The target is a peptidyl-prolyl cis-trans isomerase from Gammaproteobacteria, one of a class of enzymes that speed the flipping of peptide bonds next to proline. The sequence shown may be one domain of it.

Target sequence: MSGELSCVHEQARVYAHMTLMLDDGSVADSSRANGKPALIELGNESVSAALEQQLLGMKVGDKKTFKLAANDAFGESNPNLIQFMDIQNFPQDIDVSEGAVLAFEQPSGEPMPGIIREVQGHSVKVDFNHPLAGHTVTFEIEVLSIDNPPQTH

The binder is a small protein of 92 residues, and this is its starting design:

Starting sequence: MKKYRAFRLEYENPKDPELILEAIVFISEEFIEKYGEEGLEKLLFFIRTEIKPQYKGYTLKGVEEIEPDPDLLPESARNQAVYVSKRFFRKR

Folding the sequences together gives this model.
């Protein structure tokens, strides 16, 4: 039974339960709350290099808890990602209120979510930082399965 | 006219576990068609984690796709790619 000895390699597709916790002990996100495992793909830049390094070598059934500083997790908060926009430039059918989540489009064509932080007169402060930017994040990961390439001759 | 998928997020406050924060997230099918399931998951992750900074101490307890309730989607937001409706209530 050779497949049971497999571990997480570069390029693996890993199904895992993952819980993200902040330093105050609260859960920021959890695949367990959704009832569905998370899919983690290594080798295609979908997750940070630090997270990949933590996963390499893990086996099915392994459970690991580790803490990543902001630079290794979701990045530091970047003041260049805070933009001030004129409210008159927003379409009239868009709810521009504090706390609203809007989906903007980058020049690359990818979506860029942003949060309305403040509306003062005609000035709208939009924050494009990931909400976990600037936070140390504790990851709890339990590996459920590892998809490896088929062995052929 | 626009079609949406809706997701219910439930948060509990560990200092007052009977107090529940419910967020209903509407995401347009147009957004999902354009950006796929990967784009949907990235946006939902962004939203789930944004609720935490606004409501410090709350812990995510549940995520569920539900049938969209059009009464929760105001006219001013009908053409948005995403809209979030929030409420607090106390369970017994």
């Amino acid at each position: 039974m050779s497949g049971e000895l497999s571990c997480v390699h570069e390029q693996a597709r890993v199904y895992a339960h993952m819980t993200l916790m902040l330093d105050d002990g609260s859960v920021a996100d959890s695949s367990r709350a959704n009832g569905k495992p998370a899919l983690i793909e290594l080798g295609n830049e979908s997750v940070s290099a630090a997270l990949e390094q933590q996963l390499l070598g893990m086996k099915v059934g392994d459970k690991k808890t580790f803490k990543l500083a902001a630079n290794d997790a979701f990045g530091e908060s970047n003041p260049n990602l805070i933009q001030f926009m004129d409210i008159q430039n927003f379409p009239q059918d868009i709810d521009v209120s504090e706390g609203a989540v809007l989906a903007f489009e980058q020049p690359s064509g990818e979506p860029m979510p942003g949060i309305i932080r403040e509306v003062q007169g005609h000035s709208v402060k939009v924050d494009f930082n990931h909400p976990l930017a600037g936070h140390t994040v504790t990851f709890e990961i339990e590996v459920l399965s590892i998809d490896n390439p088929p062995q052929t001759h | 006219m626009k079609k949406y998928r809706a997701f219910r997020l439930e948060y509990e406050n560990p200092k007052d576990p009977e107090l529940i924060l419910e967020a209903i997230v509407f995401i347009s099918e147009e957004f999902i068609e354009k950006y796929g399931e990967e784009g949907l998951e990235k946006l939902l992750f962004f939203i789930r984690t944004e609720i935490k900074p606004q409501y410090k101490g709350y812990t995510l307890k549940g995520v569920e796709e539900i049938e969209p309730d059009p009464d929760l989607l105001p006219e001013s937001a009908r053409n948005q790619a995403v809209y979030v409706s929030k409420r607090f209530f106390r369970k017994r």

The starting design presents two helices and a strand to the target, plus a loop that leads into its last strand. In helix 2, Phe46 sits among the target's Val101, Pro113, Gly114, Ile115 and Pro131, while Arg48 pairs with Asp29 and Glu50 with Arg117. Strand 3 runs along the target's Val27 to Asn34, and the loop residues Asn79 and Gln80 meet Asp93 to Asp95. Helix 1 adds Phe31, Lys34 and Tyr35 against the Ala103 to Pro111 region.

No one has measured any of this: the structures and the binding effects alike are computed.

### Phe46→Ser

Is predicted binding better after Phe46→Ser, or not? The substitution falls in the middle of helix 2, where Phe46 fills a largely greasy patch of the target made by Val101, Pro113, Gly114, Ile115 and Pro131.

Not better: the mutant is predicted to bind far worse, so the starting design stays the best so far. Ser46 keeps only Pro113. The likely reason is size and polarity, since a small hydroxyl side chain can't cover the hydrophobic surface that the phenylalanine did.

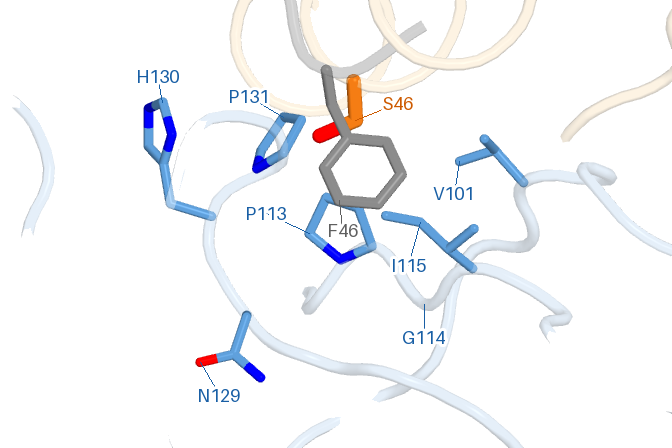
Phe46→Ser, with the old side chain in gray, the new one in orange and the target's Val101, Pro113, Gly114, Ile115, Asn129, His130 and Pro131 in blue. Each close-up shows one of several predicted models, with close polar atoms joined by dashes; the description keeps to bonds found in a majority of the models.

### Glu50→Tyr

Is predicted binding lost with Glu50→Tyr? Glu50 lies one turn along helix 2 from Phe46. It forms a salt bridge with the target's Arg117 and rests against Ile115 and Pro131, so this substitution gives up a charge pair.

No, a gain is predicted, and the mutant becomes the best design so far. Tyr50 keeps Ile115 and Pro131, adds Gly99 and Val101, and its side chain hydrogen-bonds to the backbone of Gly99. A large aromatic side chain with a polar tip probably suits this mostly hydrophobic spot better than a carboxylate.

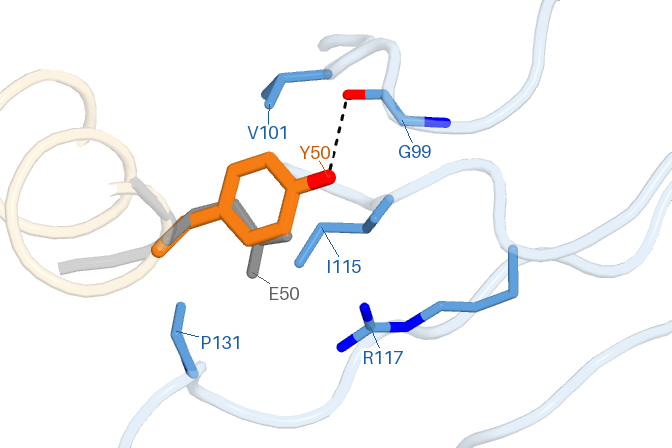
Glu50→Tyr beside the target's Gly99, Val101, Ile115, Arg117 and Pro131.

### Phe46→Leu

Is the Phe46→Leu mutant worth synthesizing if the goal is a tighter predicted fit to the target? Position 46 comes up again, this time with a greasy replacement. In the best design so far, Phe46 touches the target's Val101, Pro113, Ile115 and Pro131.

No, it is predicted to bind much worse, and it is set aside. The model can't place Leu46 with confidence, so its contacts are unknown. Leucine is hydrophobic but smaller than phenylalanine and not aromatic, which suggests that greasiness alone isn't enough here.

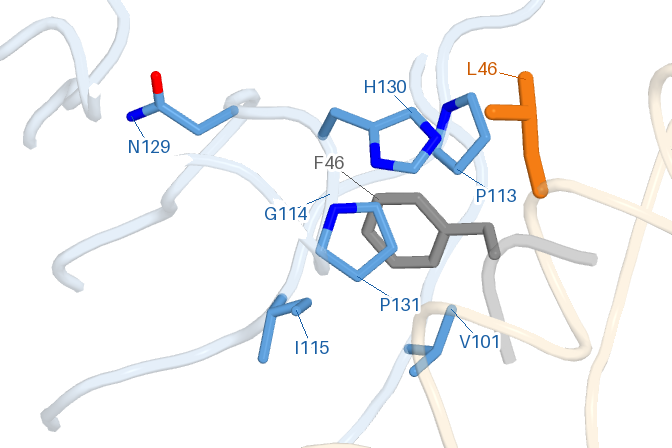
Phe46→Leu beside the target's Val101, Pro113, Gly114, Ile115, Asn129, His130 and Pro131.

### Ala81→Leu

Is the Ala81→Leu mutant likely to gain or lose predicted affinity for the target? Ala81 sits in the loop before strand 4 and makes only marginal contact with the target's Ala103.

Likely neither: predicted affinity is about the same, and the best design so far doesn't change. Leu81 is bulkier, yet its contact with Ala103 is just as marginal. Extra hydrophobic bulk probably does little where it finds so little surface to cover.

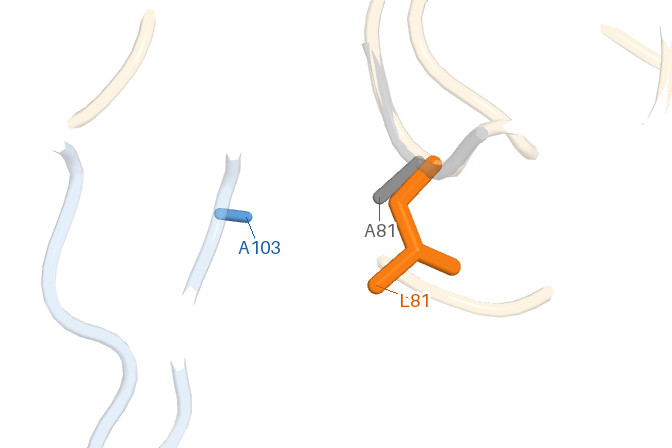
Ala81→Leu beside the target's Ala103.

### Gln80→Asn

Had the design carried Gln80→Asn, would it be expected to hold the target more firmly? Gln80, next door in the same loop, lies against the target's Ile94 and Asp95, and its side chain hydrogen-bonds to the backbone of Asp95.

Yes, more firmly, by prediction, and the substitution is carried forward. Asn80 has the same amide group on a shorter side chain, and it keeps every one of those contacts. Nearby, the binder's Ser76 and Asn79 gain hydrogen bonds to the target's Asp95 and to the backbone of Asp93. Those may account for the gain, though the contacts don't prove it.

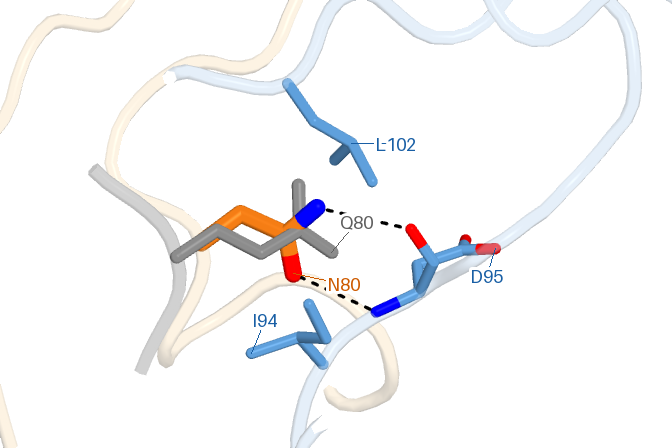
Gln80→Asn beside the target's Ile94, Asp95 and Leu102.

### Gln54→Glu

Is predicted binding better after Gln54→Glu, or not? Gln54 is near the end of helix 2 and has no steady contact with the target. The substitution adds a negative charge.

Not better; the prediction is worse, and the mutant is dropped. This is despite a new salt bridge between Glu54 and the target's Arg117. Lys52 of the binder loses its contact with Leu22, but the contacts don't really explain the decline. A new charge pair is no guarantee of a better prediction.

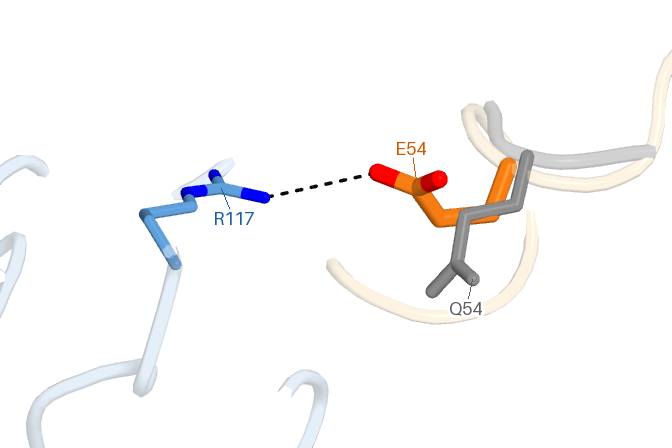
Gln54→Glu beside the target's Arg117.

### Pro14→Ile

Is predicted binding lost with Pro14→Ile? Pro14 belongs to a loop near the start of the binder and has no steady contact with the target.

No, predicted binding is preserved, at about the same level, so the best design so far stands. Ile14 does come to rest against the target's Ser26. One contact between a greasy side chain and a small polar residue probably contributes little.

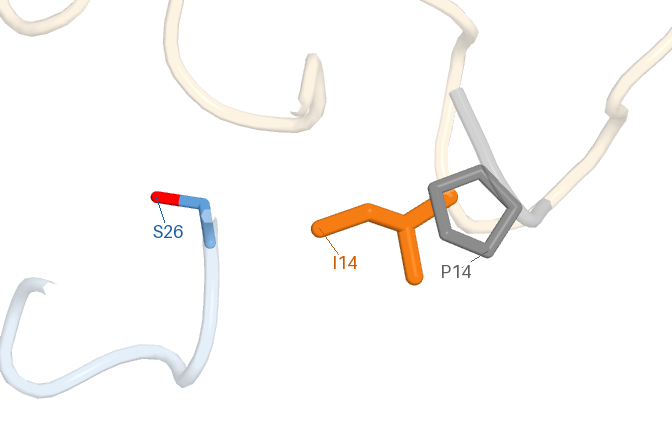
Pro14→Ile beside the target's Ser26.

### Leu43→Asn

Is the Leu43→Asn mutant worth synthesizing if the goal is stronger predicted binding? Leu43 lies near the start of helix 2, against the target's Pro113. Asparagine is close to it in size but polar.

No, it is predicted to bind far worse, and it goes no further. Asn43 has no confidently modelled position, so its contacts can't be read. The likely problem is polarity, with an amide replacing a hydrophobic side chain beside a proline.

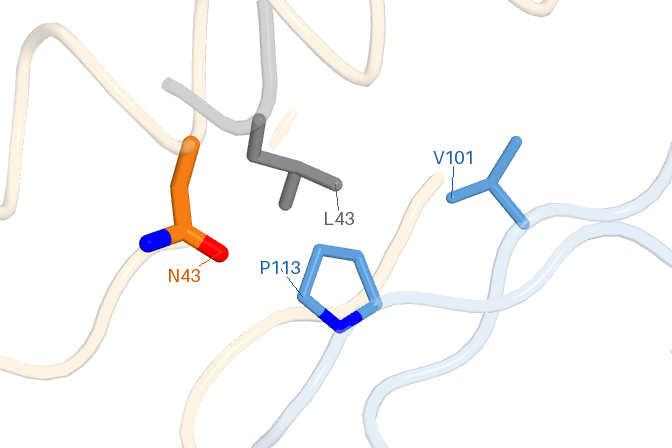
Leu43→Asn beside the target's Val101 and Pro113.

### Leu60→Val

Is the Leu60→Val mutant likely to gain or lose predicted affinity for the target? Leu60 is in strand 3. It shares a backbone-to-backbone hydrogen bond with the target's Val27 and touches Val27, Asp29 and Ala33.

It is predicted to lose affinity, and the best design so far keeps its leucine. Val60 retains the hydrogen bond and all three neighbors, so the contact list doesn't show the cause. Valine's smaller side chain may simply cover them less well.

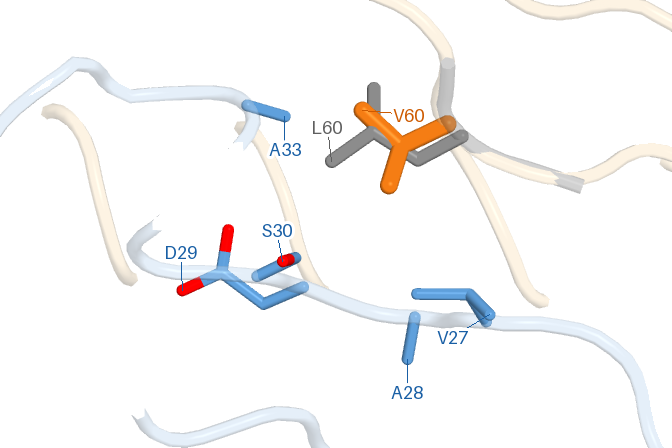
Leu60→Val beside the target's Val27, Ala28, Asp29, Ser30 and Ala33.

### Ala77→His

Had the design carried Ala77→His, would it be expected to hold the target more firmly? Ala77 is in the loop that faces the target's Asp95, and it barely reaches that residue.

No, far less firmly, according to the prediction, and the alanine stays. His77 does hydrogen-bond to Asp95 and rest against it. But Ser76 loses its backbone-to-backbone hydrogen bond with Asp95, and Asn79 loses its bond to the backbone of Asp93. The larger side chain probably disturbs a loop that was already well engaged.

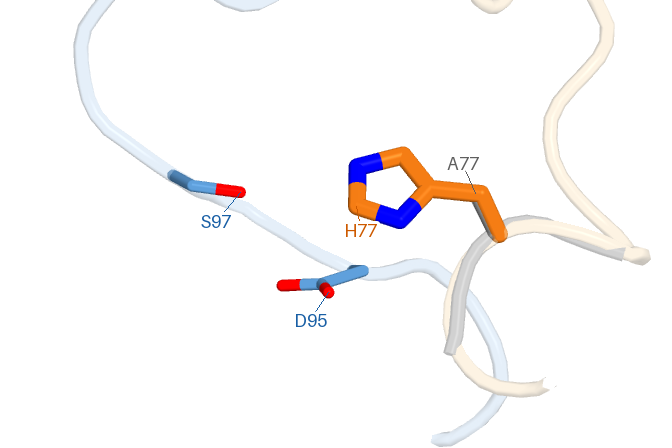
Ala77→His beside the target's Asp95 and Ser97.

### Arg48→Lys/Tyr50→Trp/Ser76→Tyr/Ala81→Ile

Is predicted binding better after Arg48→Lys/Tyr50→Trp/Ser76→Tyr/Ala81→Ile, or not? Arg48 forms a salt bridge with the target's Asp29. Tyr50 touches Gly99, Val101, Ile115 and Pro131 and bonds to the backbone of Gly99. Ser76 hydrogen-bonds to Asp95, and Ala81 only grazes Ala103.

Not better: it is predicted to be far worse, and all four substitutions are discarded. None of the new residues has a confident position. With four changes at once, the blame can't be assigned to any one of them.

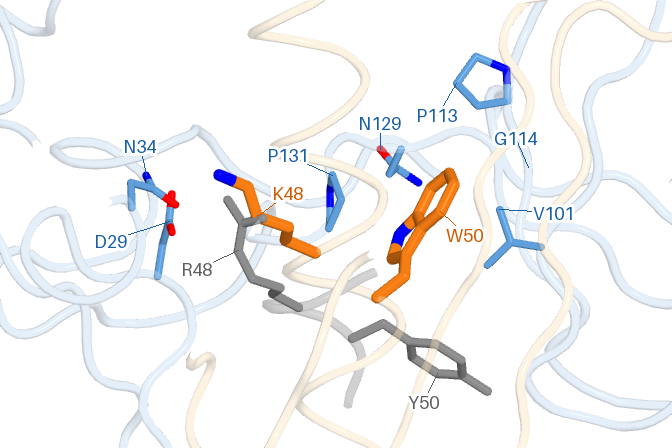
Arg48→Lys and Tyr50→Trp from the four-substitution mutant, beside the target's Asp29, Asn34, Val101, Pro113, Gly114, Asn129 and Pro131.

### Arg48→Leu

Is predicted binding lost with Arg48→Leu? Here position 48 changes alone. Arg48, in helix 2, both touches the target's Asp29 and forms a salt bridge with it.

Yes, predicted binding declines sharply, and the arginine remains. Leu48 isn't confidently placed, but whatever its position, an uncharged side chain can't form a salt bridge with Asp29. Losing that charge pair is the likeliest reason.

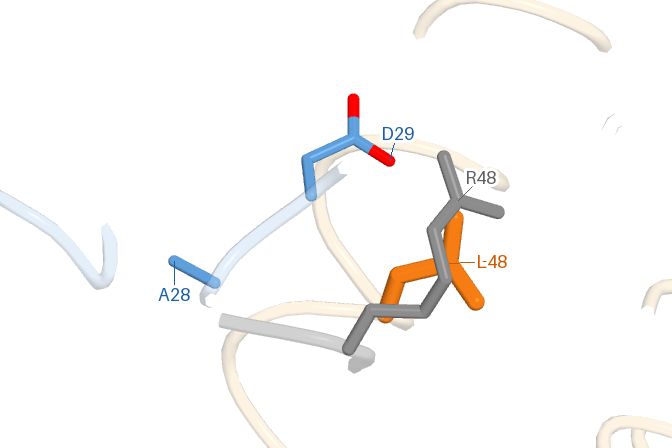
Arg48→Leu beside the target's Ala28 and Asp29.

### Tyr50→Phe

Is the Tyr50→Phe mutant worth synthesizing if the goal is a gain in predicted affinity? This substitution removes only the hydroxyl from Tyr50, whose side chain hydrogen-bonds to the backbone of the target's Gly99.

No, it is predicted to bind less well, so Tyr50 stays. Phe50 still touches Val101, Ile115 and Pro131, but both the hydrogen bond and the contact with Gly99 are gone. The hydroxyl therefore seems to earn its place.

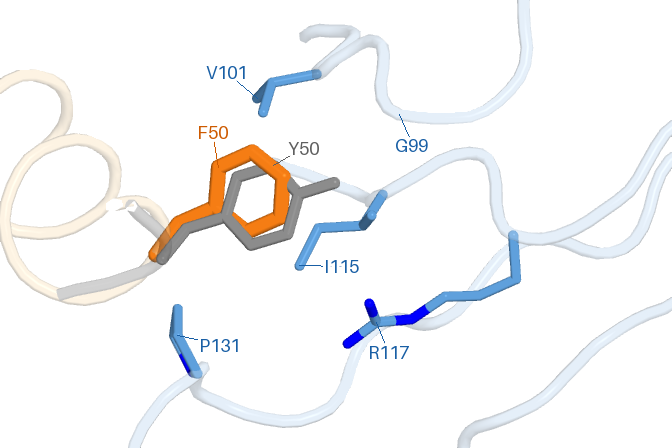
Tyr50→Phe beside the target's Gly99, Val101, Ile115, Arg117 and Pro131.

### Val63→Leu

Is the Val63→Leu mutant likely to gain or lose predicted affinity for the target? Val63, in strand 3, shares a backbone-to-backbone hydrogen bond with the target's Ala33 and touches Ala33 and Asn34.

It is predicted to lose affinity, and the valine is kept. Leu63 retains the hydrogen bond and Asn34 but no longer rests against Ala33. The longer side chain probably fits less well here.

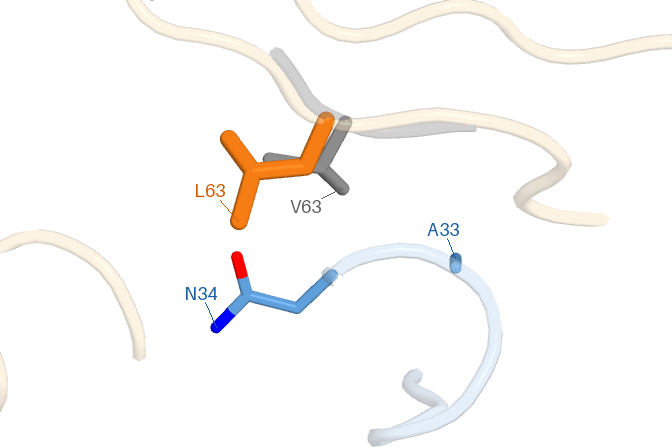
Val63→Leu beside the target's Ala33 and Asn34.

### Pro53→Val/Thr59→Ser/Gly62→Ser/Phe88→Ile

Had the design carried Pro53→Val/Thr59→Ser/Gly62→Ser/Phe88→Ile, would it be expected to hold the target more firmly? Pro53 ends helix 2 and only grazes the target's Leu22, Leu132 and His135. In strand 3, Thr59 touches Ser26 and its side chain hydrogen-bonds to the backbone of Val27, while Gly62 barely meets Ala33. Phe88, in strand 4, has no steady target contact.

Yes, more firmly, by prediction, and all four substitutions are kept. Val53 now rests against Pro131. Ser59 keeps the hydrogen bond and touches Val27. Positions 62 and 88 look much as before. The gain belongs to the set, because nothing here separates the four.

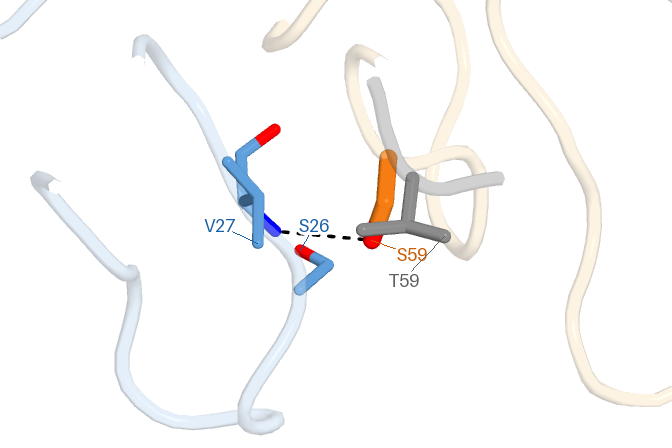
Thr59→Ser, from the four-substitution mutant, beside the target's Ser26 and Val27.

### The final design

That last mutant is the overall best, and its predicted improvement over the starting design is large. It combines Glu50→Tyr, Gln80→Asn and the final set of four.

Final sequence: MKKYRAFRLEYENPKDPELILEAIVFISEEFIEKYGEEGLEKLLFFIRTYIKVQYKGYSLKSVEEIEPDPDLLPESARNNAVYVSKRIFRKR

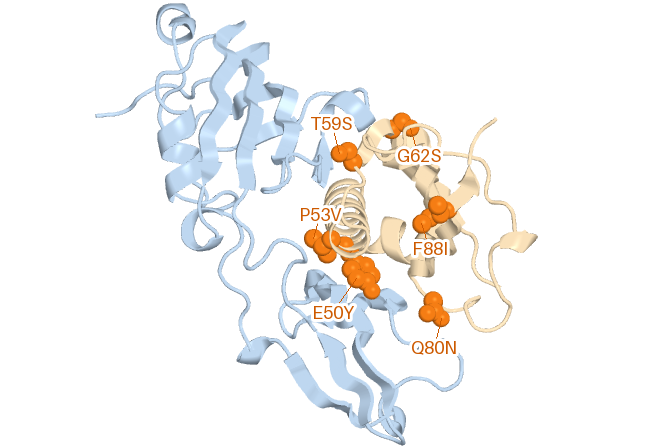
The whole final complex, with the target in pale blue, the binder in pale orange and the side chains that differ from the start as orange spheres.

### What this target wants from a binder

The predictions favor a helix that brings hydrophobic and aromatic side chains to the target's Val101, Pro113, Ile115 and Pro131. Position 46 wants phenylalanine, as both serine and leucine look far worse. Position 43 wants a greasy residue rather than asparagine. Position 50 favors tyrosine, which combines an aromatic ring with a hydroxyl: glutamate and phenylalanine both look weaker, and tryptophan was tried only alongside other changes.

Charge matters beside Asp29, where Arg48 is favored over leucine. Lysine there remains unresolved, because it too came in a group. Yet the salt bridge from Glu54 to Arg117 came with weaker predicted binding, so charge pairs need to be judged one at a time.

Along strand 3, side-chain size counts: leucine is favored over valine at 60, and valine over leucine at 63. At 59, threonine and serine both reach the backbone of Val27, but serine's own effect is unknown.

In the loop facing Asp93 to Asp95, the predictions favor asparagine at 80 and a small residue at 77, where histidine looks far worse. Positions 14 and 81 tolerate a larger greasy residue without clear benefit. The main things to avoid are polar or undersized replacements in the hydrophobic patch, and bulk in a loop that already makes good hydrogen bonds.